Fitting an antibody to a charged surface of methionine-tRNA ligase

This site on bacterial methionine-tRNA ligase lies mostly on strands, where acidic and basic side chains mingle with a few nonpolar ones. A binder must cover that surface while compensating the charged groups for the water they lose.

Target: MEPLKPEISYEDFEKVDLRAARILAAEPVPKSSKLVKLRIDIGEERTIVAGIAKDYKPEDLVGKSIVIVANLKPTKLMGVESRGMLLATDAVEGLTLIGFDKPPKTGAKVR

Starting antibody Fv: VH: QVQLQQSGADLVRPGASVKLSCTASGFTNKNYLLHWVKQRPEQGLEWIGRIWNDDGESKYAPKFQDKATLTADTSSNTAYLQLSSLTSEDTAVYYCGRGLFKSSWGQGTTLTVSS VL: DIVMTQSQKLMSTSVGDRVSITCKASQIVDDELAWYQQKPGQSPKPLIYLADTRSTGVPDRFTGSGSGTDFTLTINNVQSDDLADYFCLQTFSLPYTFGAGTKLELK

Here is the predicted structure of the unmutated complex.
Amino acid sequence: MEPLKPEISYEDFEKVDLRAARILAAEPVPKSSKLVKLRIDIGEERTIVAGIAKDYKPEDLVGKSIVIVANLKPTKLMGVESRGMLLATDAVEGLTLIGFDKPPKTGAKVR
Amino acid sequence: QVQLQQSGADLVRPGASVKLSCTASGFTNKNYLLHWVKQRPEQGLEWIGRIWNDDGESKYAPKFQDKATLTADTSSNTAYLQLSSLTSEDTAVYYCGRGLFKSSWGQGTTLTVSS
Amino acid sequence: DIVMTQSQKLMSTSVGDRVSITCKASQIVDDELAWYQQKPGQSPKPLIYLADTRSTGVPDRFTGSGSGTDFTLTINNVQSDDLADYFCLQTFSLPYTFGAGTKLELK
Repeated sequence: MEPLKPEISYEDFEKVDLRAARILAAEPVPKSSKLVKLRIDIGEERTIVAGIAKDYKPEDLVGKSIVIVANLKPTKLMGVESRGMLLATDAVEGLTLIGFDKPPKTGAKVR
Repeated sequence: QVQLQQSGADLVRPGASVKLSCTASGFTNKNYLLHWVKQRPEQGLEWIGRIWNDDGESKYAPKFQDKATLTADTSSNTAYLQLSSLTSEDTAVYYCGRGLFKSSWGQGTTLTVSS
Repeated sequence: DIVMTQSQKLMSTSVGDRVSITCKASQIVDDELAWYQQKPGQSPKPLIYLADTRSTGVPDRFTGSGSGTDFTLTINNVQSDDLADYFCLQTFSLPYTFGAGTKLELK
């Protein structure tokens, strides 16, 4: 078991804006074996880029509800602007997206 | 692979309501997003709204929020566009379409509103 | 609402020519722009999505280009079968909006 990171305050956690998002469309990022471009709905539509192509085919992603960090500063990955970050497991045996036990309302706050 | 089959042409009187259908077949995933589009010769193509087939969550263009109601029946893979309080402005061809990036379209349903 | 402007309503051409159809967005739509072909009595047929990617089965003489606000559909070696209306669609922001169309006809 990897050691835990240092303790944080509740105020530190509150800075992170977690939302339920639904994947509207997915396509591979050109010239990348790892990146998928996702169009998502969080109550508004936006684009994120995620390194999940080795674990998920783009066509299988459409309609999935995922958890995202909505308030990360935008960044470019292989020329595509990403406005957020999805949450997934980080494991040697493979990546698994974090989802919901029951269908959430799109854009719902996650805490 | 995905085929979208729309209901047949309809002739209705002003003030009535109508329910147009779009049935998907050949689908390979459990969840898909359907769009509805209105086409009139002089007004072009107008996006009405979209709906998820599984839970019915939908979004509408503001112009159509009080005119159109989108519903879906997961058991029959059929989505519906209901148009209310029909007027001559509702005379059009209505298309359903699947997908946002890649897309496929149904054959269209002609609706005529005439007294 | 994002207005999609196709400034050319009607274009006349000859078989074998190269034609460029333009579409301008009133706001940035990145690459979320599609092109459709529609022949009389038929539903729109997808040609291009994400500005420059051809849909399955579309001949390579159809090419899409542009990003941001200015987009072009180019048809090389025009064939008589290319007589149709051509529409752009932005899918960047709700409500999704179409251009008014460009009709391509032979001289």

Antibody residues carry H: or L: for the heavy or light chain, target residues have no prefix, and numbering is sequential along each chain. All structures and effects on binding came from a model's assessment of the interface, and none was measured. Each candidate was made from the best design so far, called the parent.

1. H:R50Q + H:K102R changed a CDR-H2 arginine that lay against L24 and formed salt bridges with D41 and E45, and a CDR-H3 lysine that grazed E27. Computed binding fell steeply, and the model could not place the antibody reliably. Losing the salt bridges may have mattered, but the changes were not separated.

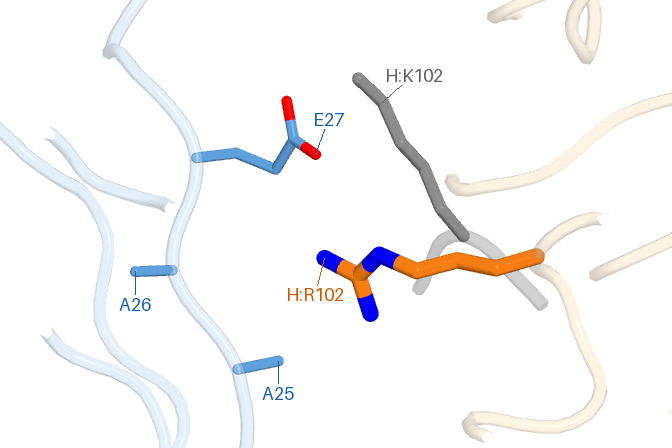
H:K102R is overlaid on the parent's pose near A25, A26 and E27, with the old side chain gray, the new one orange and target residues blue. The close-ups each come from a single predicted structure, whose polar contacts are dashed; the description keeps to bonds found in a majority of the models.

2. H:F101L + L:L94V altered a CDR-H3 ring resting on A25, A26, E27 and R39, and a CDR-L3 leucine touching E45. This candidate came out far behind in the prediction. No dependable structure emerged to show which smaller side chain was responsible.

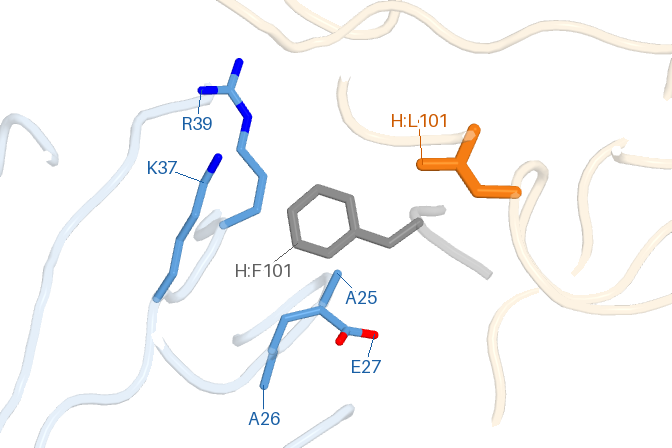
H:F101L is overlaid on the parent's pose near A25, E27 and R39.

3. H:F101I replaced the same ring alone. The change was predicted to be harmless, and the parent stayed. Isoleucine made no lasting contact, H:L100 left A25 and R39, and L:E32 lost its salt bridge to R39. A new bridge from H:K102 to E27 may have compensated.

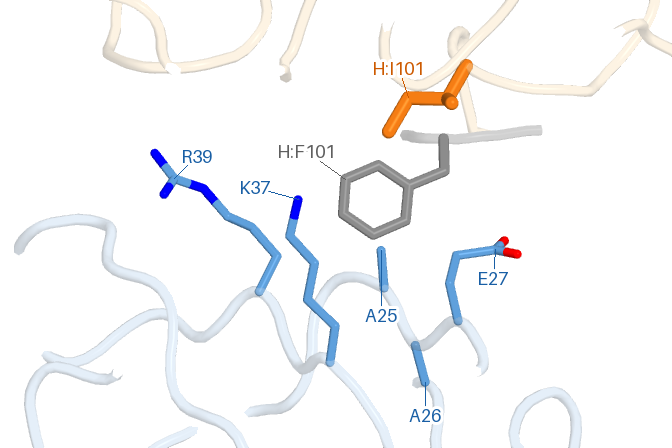
H:F101I is shown with A25, E27 and R39.

4. L:E32Q + L:Y96W changed the CDR-L1 glutamate paired with R39 and the CDR-L3 tyrosine that touched and hydrogen-bonded to E45. The result was a large predicted loss, with no trustworthy binding geometry. Glutamine lacks the charge and the bulkier tryptophan lacks the hydroxyl, so either could have contributed.

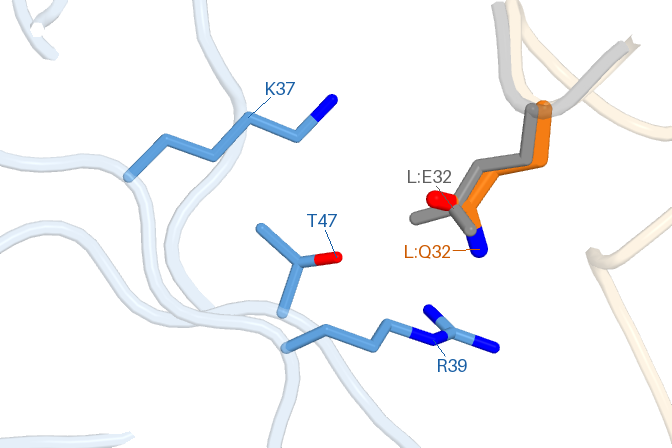
L:E32Q is overlaid on the parent's pose near K37, R39 and T47.

5. H:W52Q replaced the CDR-H2 tryptophan spread across R22, I23, L24, V62 and G63. The candidate badly underperformed in silico, and its placement was uncertain. A flexible, polar side chain probably could not cover this largely nonpolar patch as the ring had.

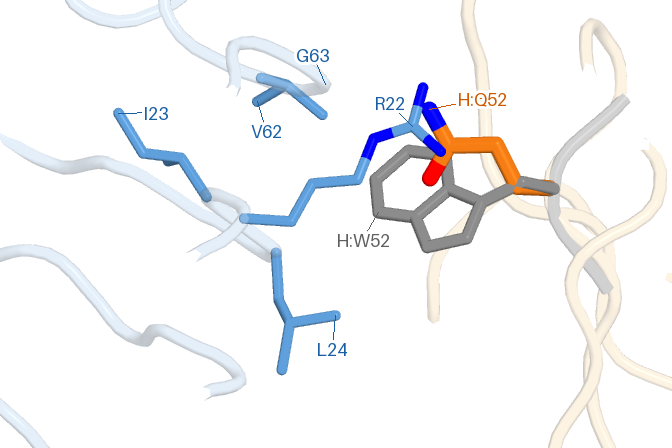
H:W52Q is overlaid on the parent's pose near R22, L24 and G63.

6. H:N31M + H:F101N changed a CDR-H1 asparagine that skimmed R22, V62 and G63, and the ring over A25, A26, E27 and R39. Computed binding went up, making this the parent. Methionine settled against G63 and H:N101 hydrogen-bonded to E27, although the bridge from L:E32 to R39 disappeared. Either new contact could explain the gain.

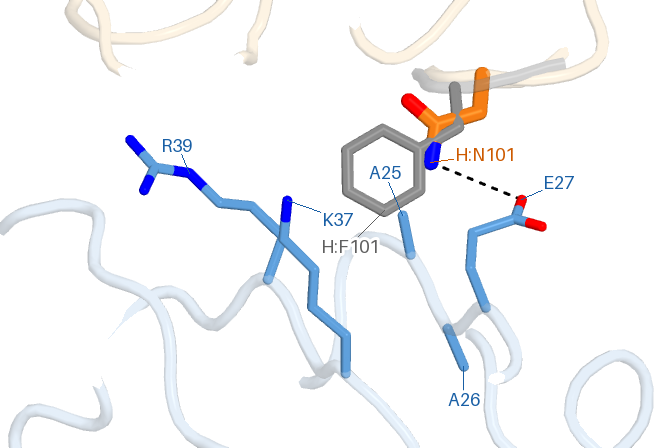
H:F101N is shown with A25, E27 and R39.

7. H:W52F + L:L94P altered the tryptophan covering R22, L24, V62 and G63, and the leucine beside E45. The pair came out ahead in the prediction and was carried forward. Phenylalanine retained all but V62, and proline still touched E45. H:L33 now reached L24, and L:E32 regained its bridge to R39. A smaller ring or a stiffer CDR-L3 may have improved the fit.

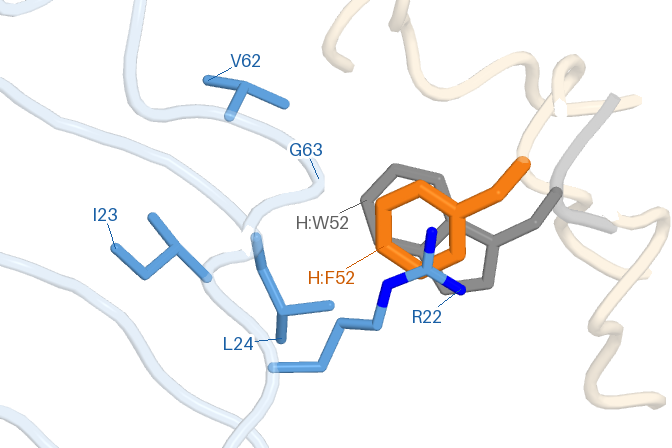
H:W52F is shown with R22, L24, V62 and G63.

8. H:F52D put an acid in place of the ring on R22, L24 and G63. It was predicted to be very harmful, leaving no credible arrangement of the complex. Despite the positive R22 nearby, this position seemed to need nonpolar coverage, as glutamine had also suggested.

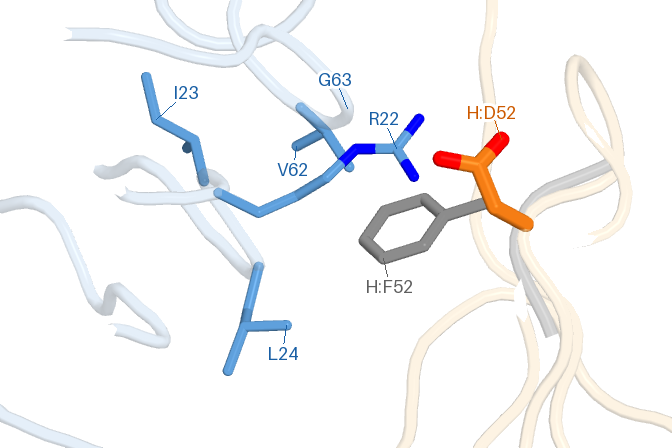
H:F52D is overlaid on the parent's pose near R22, L24 and G63.

9. L:Y49W + L:Y96V changed a framework tyrosine that brushed E27 and the tyrosine hydrogen-bonded to E45. Computed binding dropped sharply, and the new contacts could not be trusted. Both candidates lacking L:Y96 had now fared poorly, suggesting that its bond mattered, though neither isolated it.

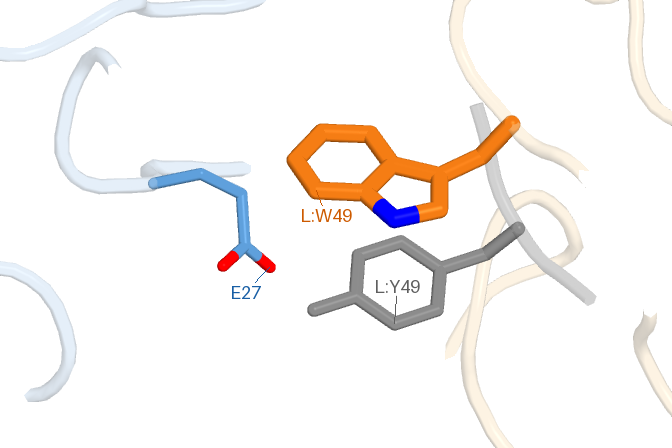
L:Y49W is shown with E27.

10. H:L33R + H:F52I replaced the CDR-H1 leucine on L24 and the ring on R22, L24 and G63. A heavy predicted loss followed, without a reliable structure. Placing a charge beside L24, giving up the flat ring, or both may have spoiled the packing.

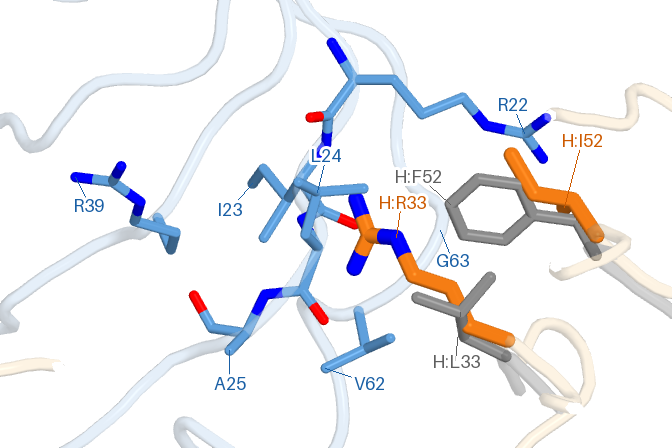
H:L33R + H:F52I is overlaid on the parent's pose near R22, L24 and G63.

11. H:N29S + L:L50G changed a CDR-H1 asparagine hydrogen-bonded to the E59 backbone and a CDR-L2 leucine just reaching E27 and K37. Computed binding held about level, so the parent remained. Serine kept the backbone bond and added one to D60, while glycine made no consistent contact. Elsewhere, H:K59 lost a salt bridge to D41 and the like-charged H:E57 approached that acid, perhaps offsetting any benefit.

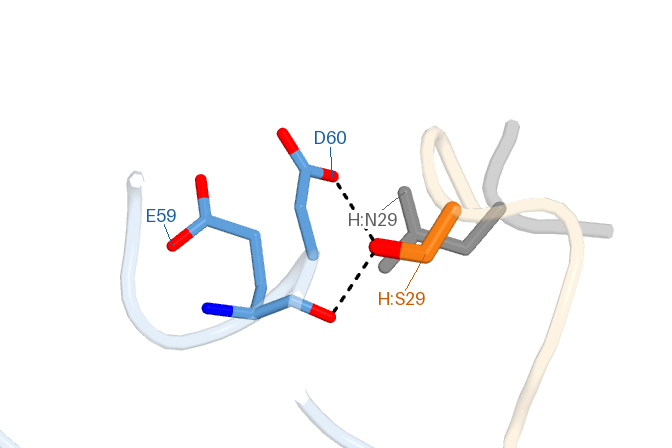
H:N29S is shown with E59 and D60.

12. H:R50L + L:E32Q neutralized the arginine bridging D41 and E45 and the glutamate bridging R39. The candidate roughly tied in silico and was not kept. Leucine had no stable partner, while glutamine still lay against R39. A new bridge from H:K59 to E45, and contacts from H:N101 and L:Y49 to E27, may have compensated. The original bridges thus appeared dispensable in this parent.

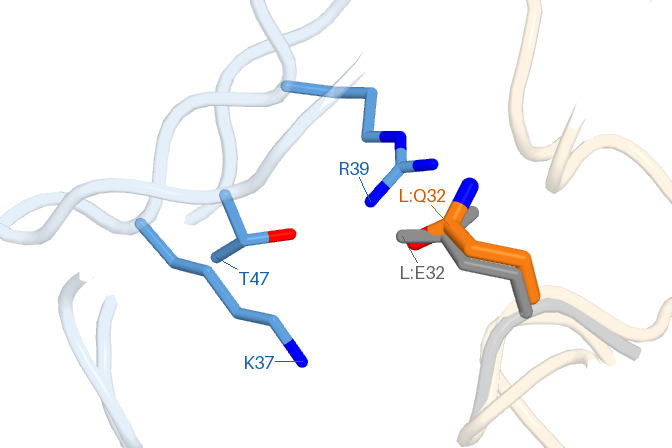
L:E32Q is shown with K37, R39 and T47.

13. L:E32Y changed only the glutamate that touched and bridged R39. It was predicted to be helpful, and this candidate became the parent. Tyrosine lay against K37 and R39 and hydrogen-bonded to T47, while E27 traded its bridge with H:K102 for a hydrogen bond with H:N101. A ring along these long basic side chains, anchored by its hydroxyl, probably offered more than the charge pair had.

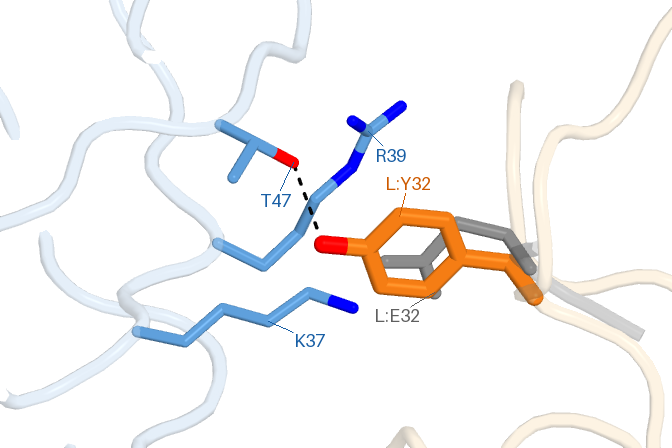
L:E32Y is shown with K37, R39 and T47.

14. H:N101F + L:S93Y replaced the asparagine bonded to E27 and a CDR-L3 serine at the edge of R39. The pair came out behind in the prediction. The restored phenylalanine touched A25 and R39, but tyrosine found no steady partner. H:R50 lost L24 and E45, and H:L100 lost R39. The added bulk may have displaced these neighbors, although neither change was tested alone.

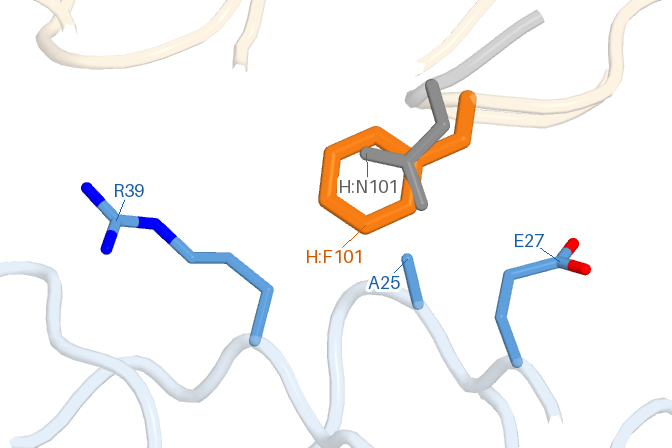
H:N101F is shown with A25, E27 and R39.

15. L:L50F enlarged the leucine now resting on E27. Computed binding went down. Phenylalanine touched both E27 and K37, but the hydrogen bond from H:N101 to E27 vanished, suggesting that the ring crowded out a more useful polar contact.

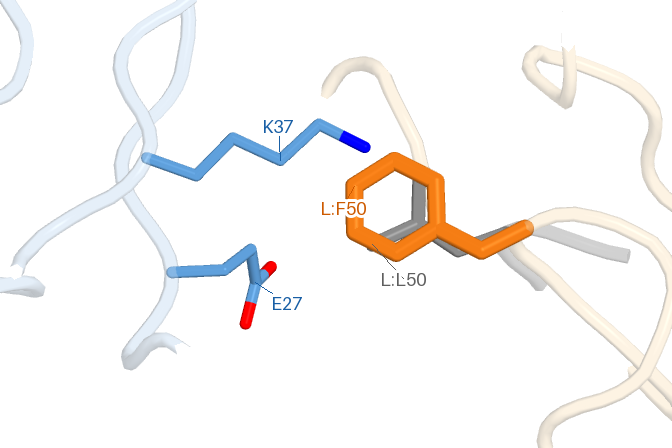
L:L50F is shown with E27 and K37.

Candidate 13 was the best overall and far outperformed the starting antibody in silico. It carried H:N31M + H:W52F + H:F101N + L:E32Y + L:L94P, and its interface was modelled with confidence.

Final design: VH: QVQLQQSGADLVRPGASVKLSCTASGFTNKMYLLHWVKQRPEQGLEWIGRIFNDDGESKYAPKFQDKATLTADTSSNTAYLQLSSLTSEDTAVYYCGRGLNKSSWGQGTTLTVSS VL: DIVMTQSQKLMSTSVGDRVSITCKASQIVDDYLAWYQQKPGQSPKPLIYLADTRSTGVPDRFTGSGSGTDFTLTINNVQSDDLADYFCLQTFSPPYTFGAGTKLELK

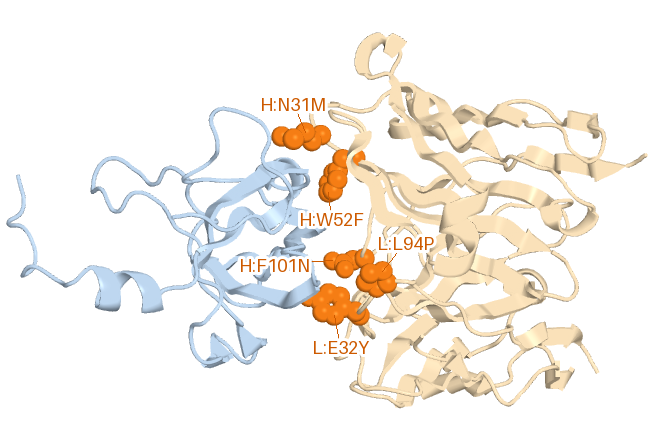
The final complex shows the target in pale blue, the antibody in pale orange and the changed side chains as orange spheres.

The predictions favored an aromatic ring at H:52 over R22, L24 and G63, flanked by nonpolar H:M31 and H:L33. The clearest single gain came from tyrosine at L:32, against K37 and R39 and bonded to T47. Asparagine at H:101 facing E27, and L:P94 and L:Y96 at E45, were also favored, though that evidence came from paired changes. H:D54, H:D55 and H:E57 paired with R22, L:D31 paired with K37, and H:L100 covered L24, A25 and R39, but none of these was varied. The predictions argued against glutamine or aspartate at H:52 and a bulky ring at L:50, and more tentatively against a charge at H:33 or replacing L:Y96.